Target, a DUF6504 domain-containing protein from Sulfobacillus: MDFYSELEDQSKSLVKVELKDRVPYRFWWHGQFHKIIRIIDYWRDVSEWWRGEPELWFWRVLTENQGVYELVCYPQSNQWWIYRVYD

Starting binder, a 126-residue nanobody: QVQLVESGGGLVQPGGSLRLSCAASGFSEDDAFLYVLGWFRQAPGQGLEAVAAIMGSGSRAYYADSVKGRFTISRDNSKNTLYLQMNSLRAEDTAVYYCAAVRPGGPLGIGYWEYWGQGTLVTVSS

Here is the predicted structure of the unmutated complex.
Amino acid sequence: MDFYSELEDQSKSLVKVELKDRVPYRFWWHGQFHKIIRIIDYWRDVSEWWRGEPELWFWRVLTENQGVYELVCYPQSNQWWIYRVYD
Amino acid sequence: QVQLVESGGGLVQPGGSLRLSCAASGFSEDDAFLYVLGWFRQAPGQGLEAVAAIMGSGSRAYYADSVKGRFTISRDNSKNTLYLQMNSLRAEDTAVYYCAAVRPGGPLGIGYWEYWGQGTLVTVSS
Repeated sequence: MDFYSELEDQSKSLVKVELKDRVPYRFWWHGQFHKIIRIIDYWRDVSEWWRGEPELWFWRVLTENQGVYELVCYPQSNQWWIYRVYD
Repeated sequence: QVQLVESGGGLVQPGGSLRLSCAASGFSEDDAFLYVLGWFRQAPGQGLEAVAAIMGSGSRAYYADSVKGRFTISRDNSKNTLYLQMNSLRAEDTAVYYCAAVRPGGPLGIGYWEYWGQGTLVTVSS
């Protein structure tokens, strides 16, 4: 079972993420909108992005209620979920 | 409007070192961090290839296999400047080097990069 297949099997808590100019702007999670006010960091889970290998896109974000979240995207299916909650 | 200007190219012997700089301007006050910066190169008669890329914080850098261990990409967001330190240069590194910028929320293949410099020539010759 490959890494991405395991993620898909565990993605029961998918989130809807809206982007503005290619940057996450807000997300819907657990019945609430979470407005993002700052991108703290972002990265990819592949070192050679130009080779077309599957990759995950990670975003660490600060919300207006001062929550810190890590969002992860599997871009081939445009699926997003919460990878980590820091509160 | 984002503008990118490369400098630091020149002639160098094999085994030598060279440092390229890319001065970036025109970012909005809050947006410099939200550009992925990268170096690409084009050798004579060849297509454009990725060399290295660096994410907003500078903590995540990515390299083509052909340059790993020899080249180091870095950025100084306070100066809006991107660097490429090239060590152990080889004749195969001869190319025009371009810096480029793109917003991070999409593909990073060559055709998706939004802003490009004019290029700086690096010639590695004995």

The target site combines strands bearing Val23, Ile39 through Arg44, Trp57 and Trp59 with helical Trp49 and Trp50. Loops add the charged Asp21, Arg22, Glu48 and Glu55. The binder's CDR1 and CDR2 loops meet the strand around target Tyr42, its framework touches target Trp50, and its CDR3 reaches from target Asp21 to Trp49.

Numbering is sequential along each chain and follows no antibody scheme. All structures and outcomes here are computed, so experiments might show something different. Each variant is compared with the template, the best design so far.

## Variant 1: positions 104 and 105

Pro104→Glu with Gly105→Met is predicted to leave the binder less able to bind. In the template's CDR3, Pro104 rests against target Tyr42 and Trp59, while Gly105 shares a backbone hydrogen bond with target Arg22. The variant has no reliable pose; added charge and bulk may both suit this aromatic patch poorly.

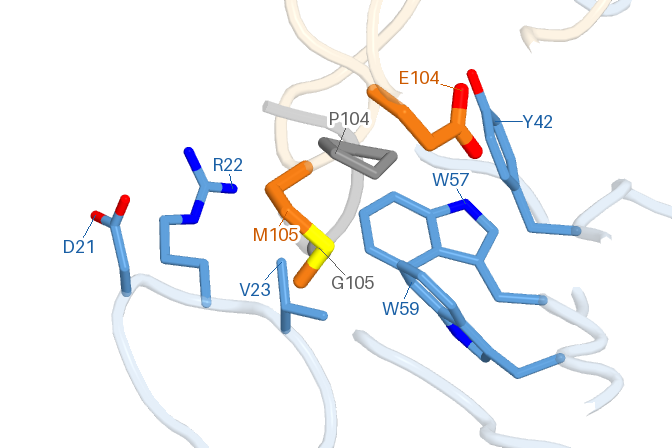
Pro104→Glu and Gly105→Met, with old side chains gray, new ones orange, and target residues including Arg22, Tyr42 and Trp59 blue. The close-ups each come from a single predicted structure, whose polar contacts are dashed; the text counts only contacts that most of the models share.

## Variant 2: positions 57 and 103

With Ser57→Asp and Arg103→Leu, the binder is expected to bind far more loosely. Template Ser57 hydrogen-bonds to target Asp41, and template Arg103 forms a salt bridge with target Asp21. The new arrangement is uncertain, but the mutations would set acid beside acid and remove that bridge.

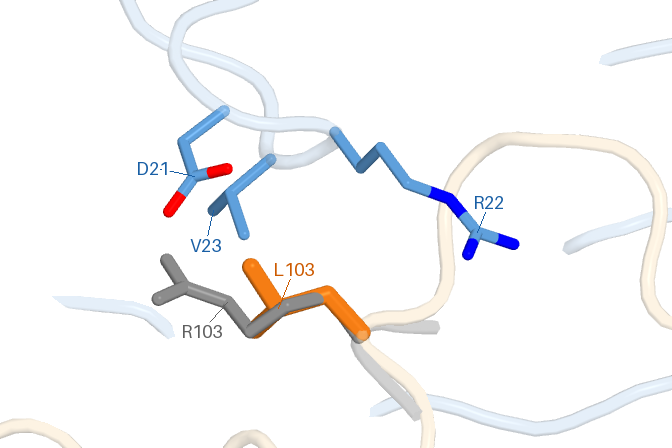
Arg103→Leu, overlaid on the template's pose, beside target Asp21, Arg22 and Val23.

## Variant 3: positions 36 and 103

Val36→Thr accompanies Arg103→Trp; predicted affinity rises. In CDR1, threonine replaces valine's nonpolar contact with target Tyr42 by side-chain and backbone hydrogen bonds. Tryptophan gives up the salt bridge but hydrogen-bonds to the backbone of target Asp21 and spreads across target Asp21, Arg22 and Val23. Either mutation could account for the gain, and both enter the template.

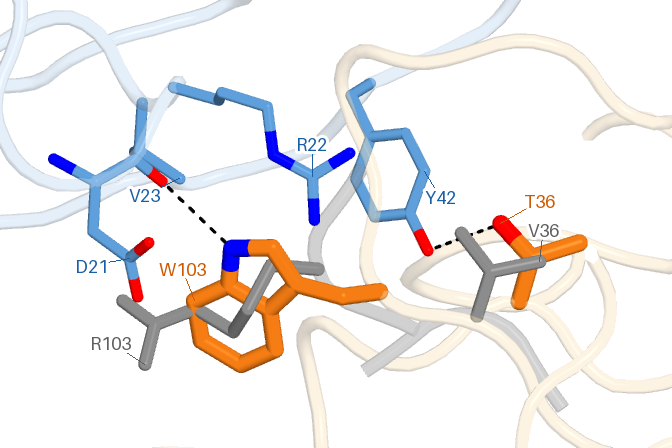
Val36→Thr and Arg103→Trp with target Asp21, Arg22, Val23 and Tyr42.

## Variant 4: positions 103 and 105

Trp103→Val with Gly105→Met is predicted to leave the binder much less able to bind. No dependable pose emerges. Valine probably cannot cover target Asp21 through Val23 as tryptophan does, and methionine may crowd target Trp57 and Trp59, which glycine only grazes.

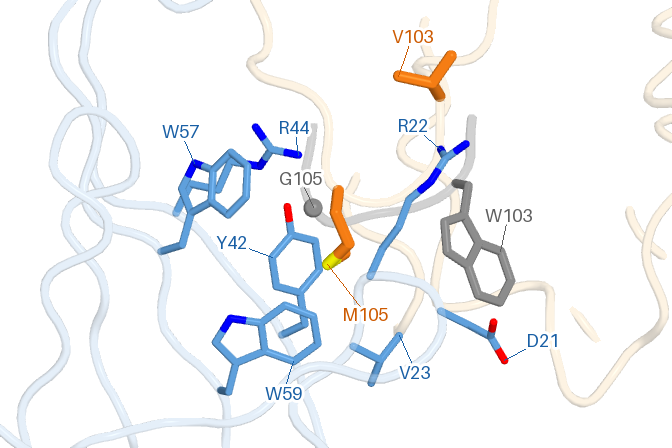
Trp103→Val and Gly105→Met near target Asp21, Arg22, Val23, Trp57 and Trp59.

## Variant 5: position 108

Once Leu108→Gln is introduced, modelled binding is far looser. This CDR3 leucine lies against target Arg44 and Trp49. Glutamine cannot be placed with confidence, but its polar amide is plausibly a poor substitute for hydrocarbon against an indole ring and arginine's aliphatic stem.

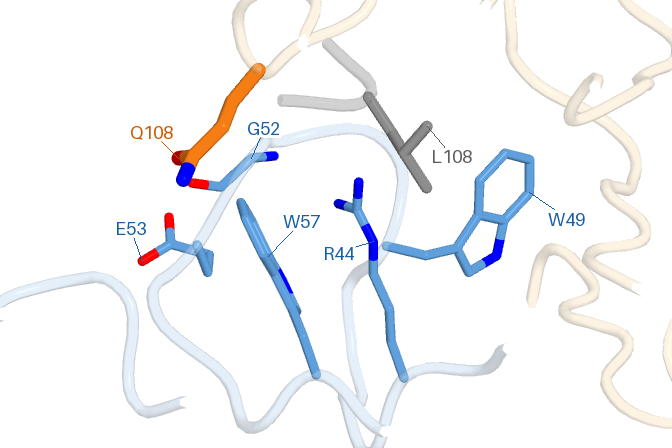
Leu108→Gln, overlaid on the template's pose, near target Arg44, Trp49 and Trp57.

## Variant 6: positions 62 and 107

Tyr62→Phe accompanies Pro107→His; computed affinity roughly matches that of the template, which is retained. Without its hydroxyl, binder residue 62 loses a hydrogen bond to the backbone of target Arg44, though its ring keeps target Trp49 and meets Val46. Histidine finds no lasting partner where proline had little contact. Elsewhere, binder Leu34 and Thr36 lose hydrogen bonds to target Tyr42, perhaps offset by gains such as binder Ile110 meeting target Trp50.

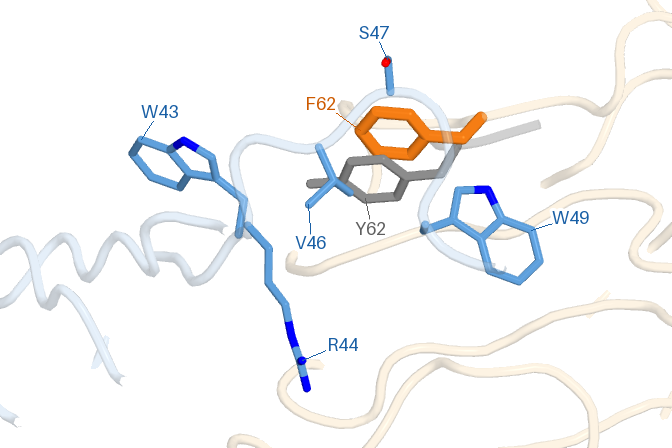
Tyr62→Phe near target Arg44, Val46 and Trp49.

## Variant 7: position 104

Pro104→Tyr is expected to leave the binder far less able to bind. Proline fits against target Tyr42 and Trp59, whereas the variant yields no trustworthy pose. The space beside these rings is probably too small for another aromatic side chain.

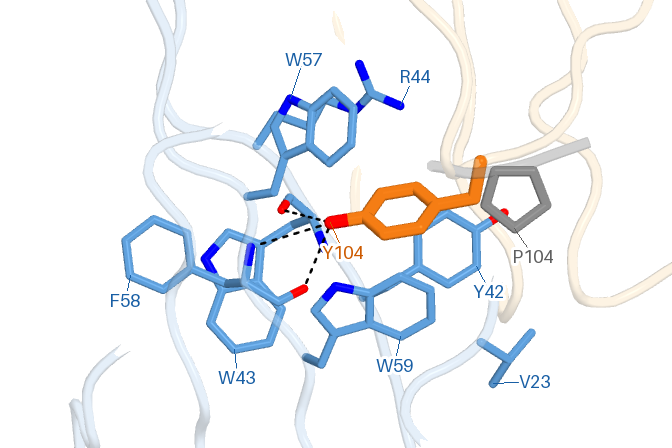
Pro104→Tyr near target Tyr42, Arg44, Trp57 and Trp59.

## Variant 8: positions 60 and 104

With Arg60→Lys and Pro104→Ala, the binder is predicted to bind much more tightly. Lysine preserves arginine's contact with target Trp43. Alanine stays against target Tyr42 and Trp59, and its backbone makes a hydrogen bond to target Arg44 that the template lacks. Binder Pro107 now meets target Trp57, and binder Leu108 engages target Glu55. This suggests that CDR3 settles more closely, although neither mutation is tested alone. Both are carried forward.

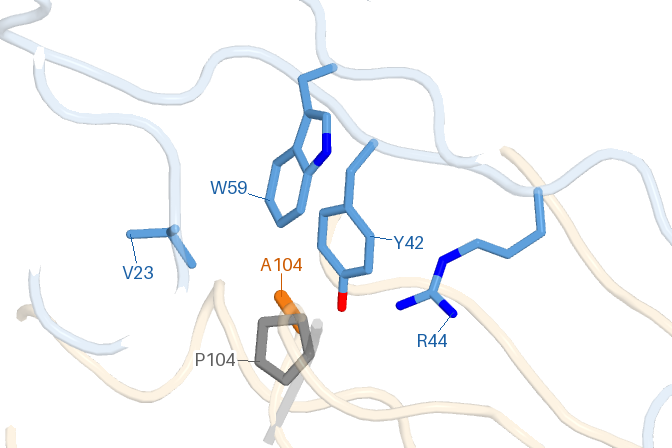
Pro104→Ala with target Val23, Tyr42, Arg44 and Trp59.

## Variant 9: positions 107 and 109

Pro107→Arg accompanies Gly109→Gln; predicted affinity falls sharply. Template Pro107 leans on target Trp57, while template Gly109 skims target Trp49, Trp50, Gly52 and Glu55. The new contacts are unresolved, but longer side chains may hold the loop away from this surface.

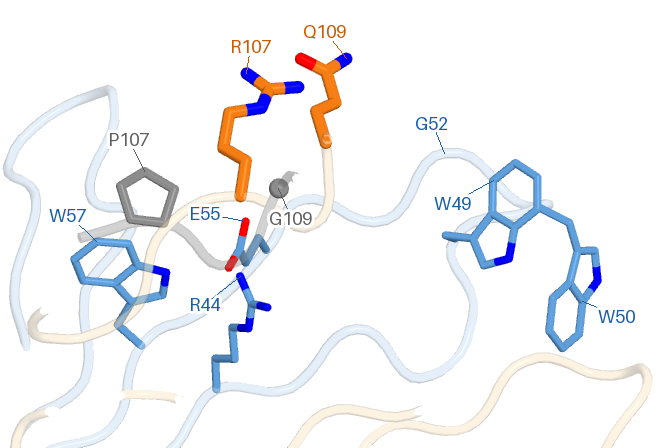
Pro107→Arg and Gly109→Gln near target Trp49, Glu55 and Trp57.

## Variant 10: position 59

Ser59→His is predicted to leave the binder about as able to bind, and the template stands. The CDR2 serine hydrogen-bonds to target Asp41, which histidine merely brushes. That bond appears dispensable, or is offset by binder Phe33 gaining contact with the same aspartate.

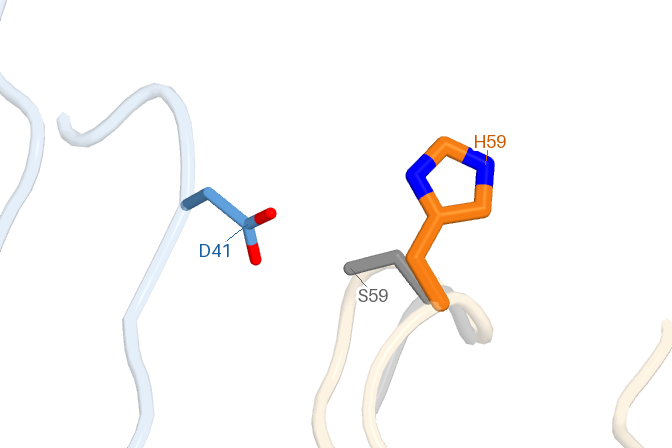
Ser59→His beside target Asp41.

## Variant 11: position 109

Once Gly109→Asn is introduced, the binder is expected to bind more loosely. Asparagine, like glycine, makes only glancing contact near target Trp49 and Gly52, and binder Leu108 no longer rests against target Glu55. A side chain here may disturb its neighbor while contributing little itself.

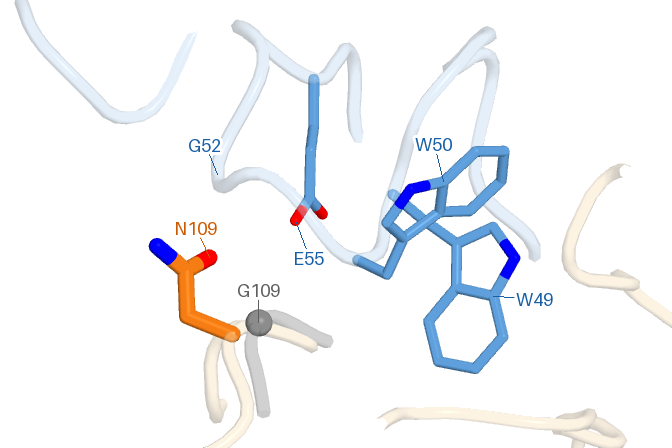
Gly109→Asn with target Trp49, Trp50, Gly52 and Glu55.

## Variant 12: positions 33 and 108

Phe33→Gln accompanies Leu108→Gly; computed affinity drops steeply. Phenylalanine covers target Ile39 and Ile40, and leucine lies against target Arg44, Trp49 and Glu55, but their replacements scarcely reach the target. Losing nonpolar contact in two loops is the likely cause, with each mutation's share unknown.

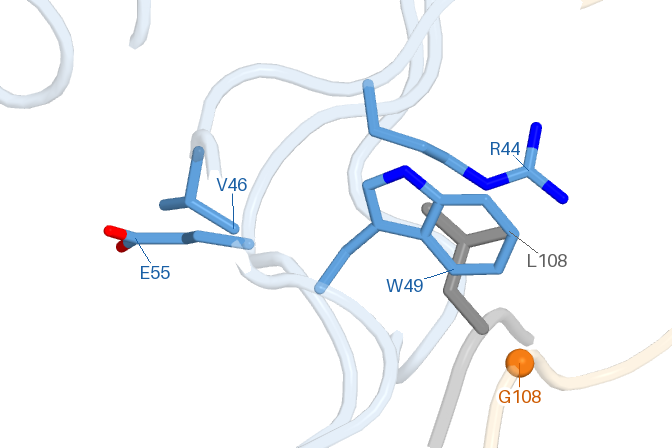
Leu108→Gly with target Arg44, Val46, Trp49 and Glu55.

## Variant 13: positions 34 and 109

Leu34→Phe with Gly109→Asp is predicted to leave the binder far less able to bind. No pose is well supported. Phenylalanine may be too bulky where leucine meets target Ile39, and aspartate would put negative charge where glycine passes close to target Glu55.

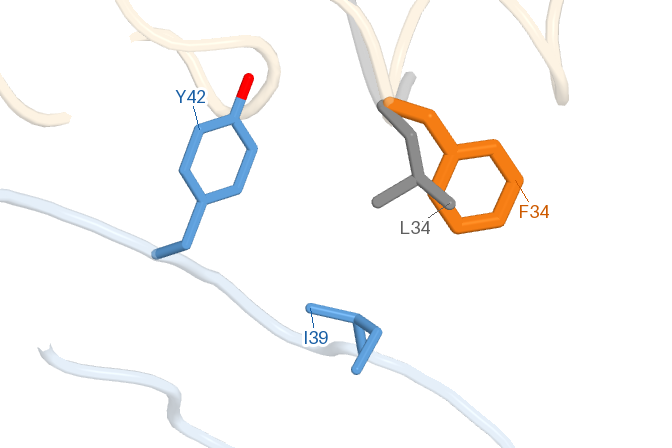
Leu34→Phe, overlaid on the template's pose, beside target Ile39 and Tyr42.

## Variant 14: position 107

With Pro107→Gly, modelled binding is tighter, and the mutation joins the template. Glycine surrenders most of proline's contact with target Trp57, but binder Tyr112 now lies against that ring. The backbone of binder Gly109 hydrogen-bonds to target Glu55, and binder Asp65 meets target Trp50, which loses its backbone bond to binder Ile110. Glycine's conformational freedom plausibly lets neighboring residues fit better.

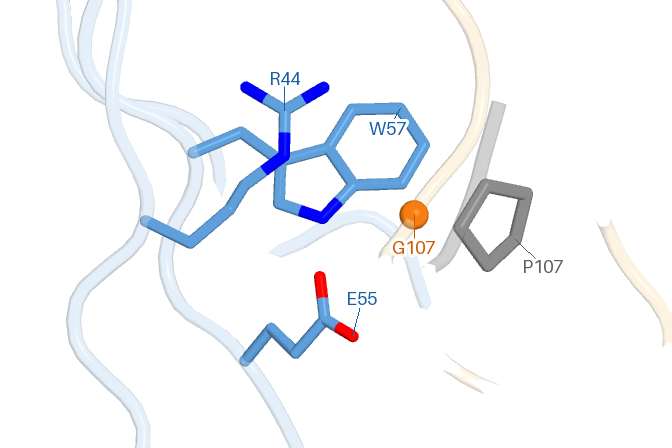
Pro107→Gly with target Arg44, Glu55 and Trp57.

## Variant 15: position 108

The binder receives Leu108→Lys; predicted affinity falls far below the template's. Leucine contacts target Arg44, Trp49 and Glu55, while lysine's placement is uncertain. It could in principle pair with the glutamate, but this result, like that for glutamine, suggests that a nonpolar side chain matters more.

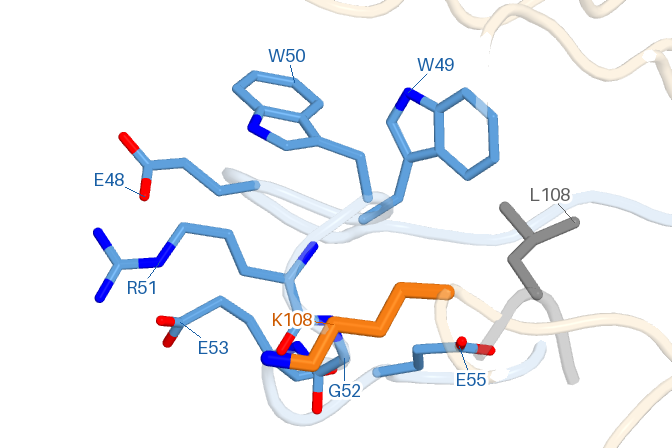
Leu108→Lys, overlaid on the template's pose, near target Glu48, Trp49 and Glu55.

## Variant 16: positions 109 and 112

Gly109→Thr with Tyr112→Lys is expected to leave the binder much less able to bind. Threonine meets target Arg51 and Gly52, but binder residues 108 and 109 both lose their backbone hydrogen bonds to target Glu55. Lysine also abandons tyrosine's contact with target Trp57. Either loss could contribute.

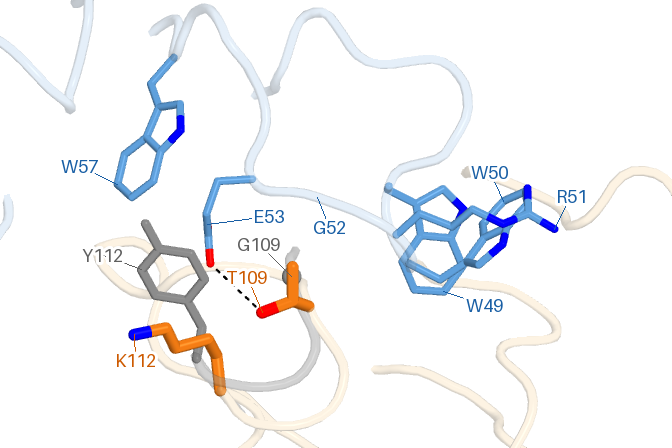
Gly109→Thr and Tyr112→Lys near target Arg51, Gly52, Glu53 and Trp57.

## Variant 17: position 59

With Ser59→Ala, the binder is predicted to bind about as before, so the template is kept. The hydrogen bond to target Asp41 disappears, as does the contact of binder Lys60 with target Trp43. As with histidine, the serine's hydroxyl seems to matter little.

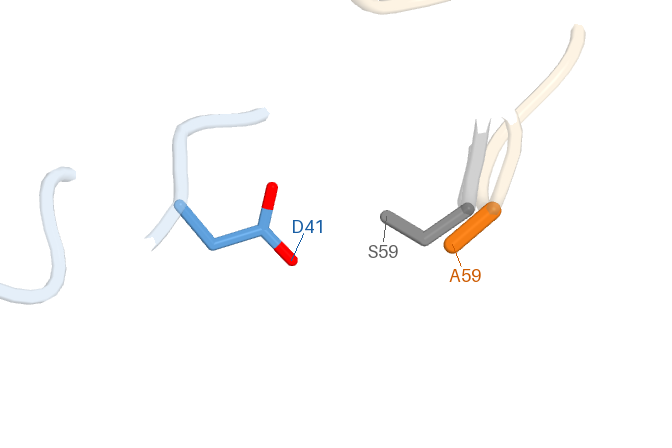
Ser59→Ala beside target Asp41.

## The resulting design

Variant 14 is the best overall, with predicted binding far stronger than the starting binder's. It carries Val36→Thr, Arg60→Lys, Arg103→Trp, Pro104→Ala and Pro107→Gly.

Final sequence: QVQLVESGGGLVQPGGSLRLSCAASGFSEDDAFLYTLGWFRQAPGQGLEAVAAIMGSGSKAYYADSVKGRFTISRDNSKNTLYLQMNSLRAEDTAVYYCAAVWAGGGLGIGYWEYWGQGTLVTVSS

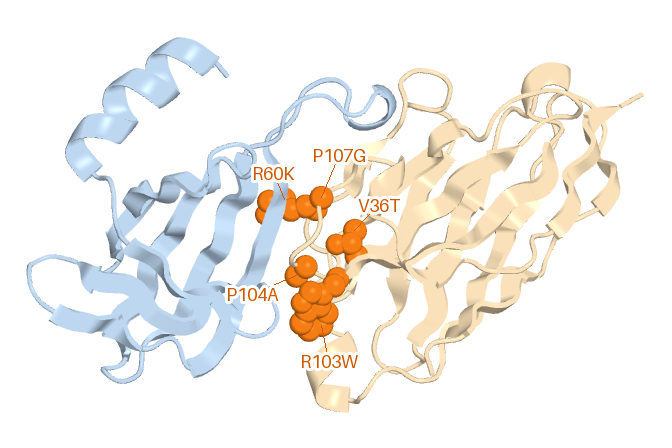
The final complex, with the target pale blue, the binder pale orange, and side chains that differ from the start as orange spheres.

The predictions favor nonpolar contacts edged with hydrogen bonds. In the confidently modelled final interface, binder Phe33, Leu34 and Met55 cover target Ile39, Ile40, Tyr42 and Trp43, while the small hydroxyl-bearing Thr36 and Ser57 bond to target Tyr42 and Asp41. Binder Tyr62 meets target Trp49, and framework alanines lie against the helical tryptophans. Binder position 59 tolerates both replacements tried.

In CDR3, the favored pattern mixes large contact residues with very small ones. Binder Trp103 covers target Arg22 and Val23, binder Tyr112 meets target Trp57, and binder Leu108, the side chain best supported by single mutations, supplies hydrocarbon against target Arg44 and Trp49. Alanine at 104 and glycines at 107 and 109 appear to let the loop's backbone reach target Arg44 and Glu55. The predictions argue against bulk at binder position 104, polar or charged groups at 108 and added side chains at 109, and, from paired mutations only, against methionine at 105 or an acid at 57.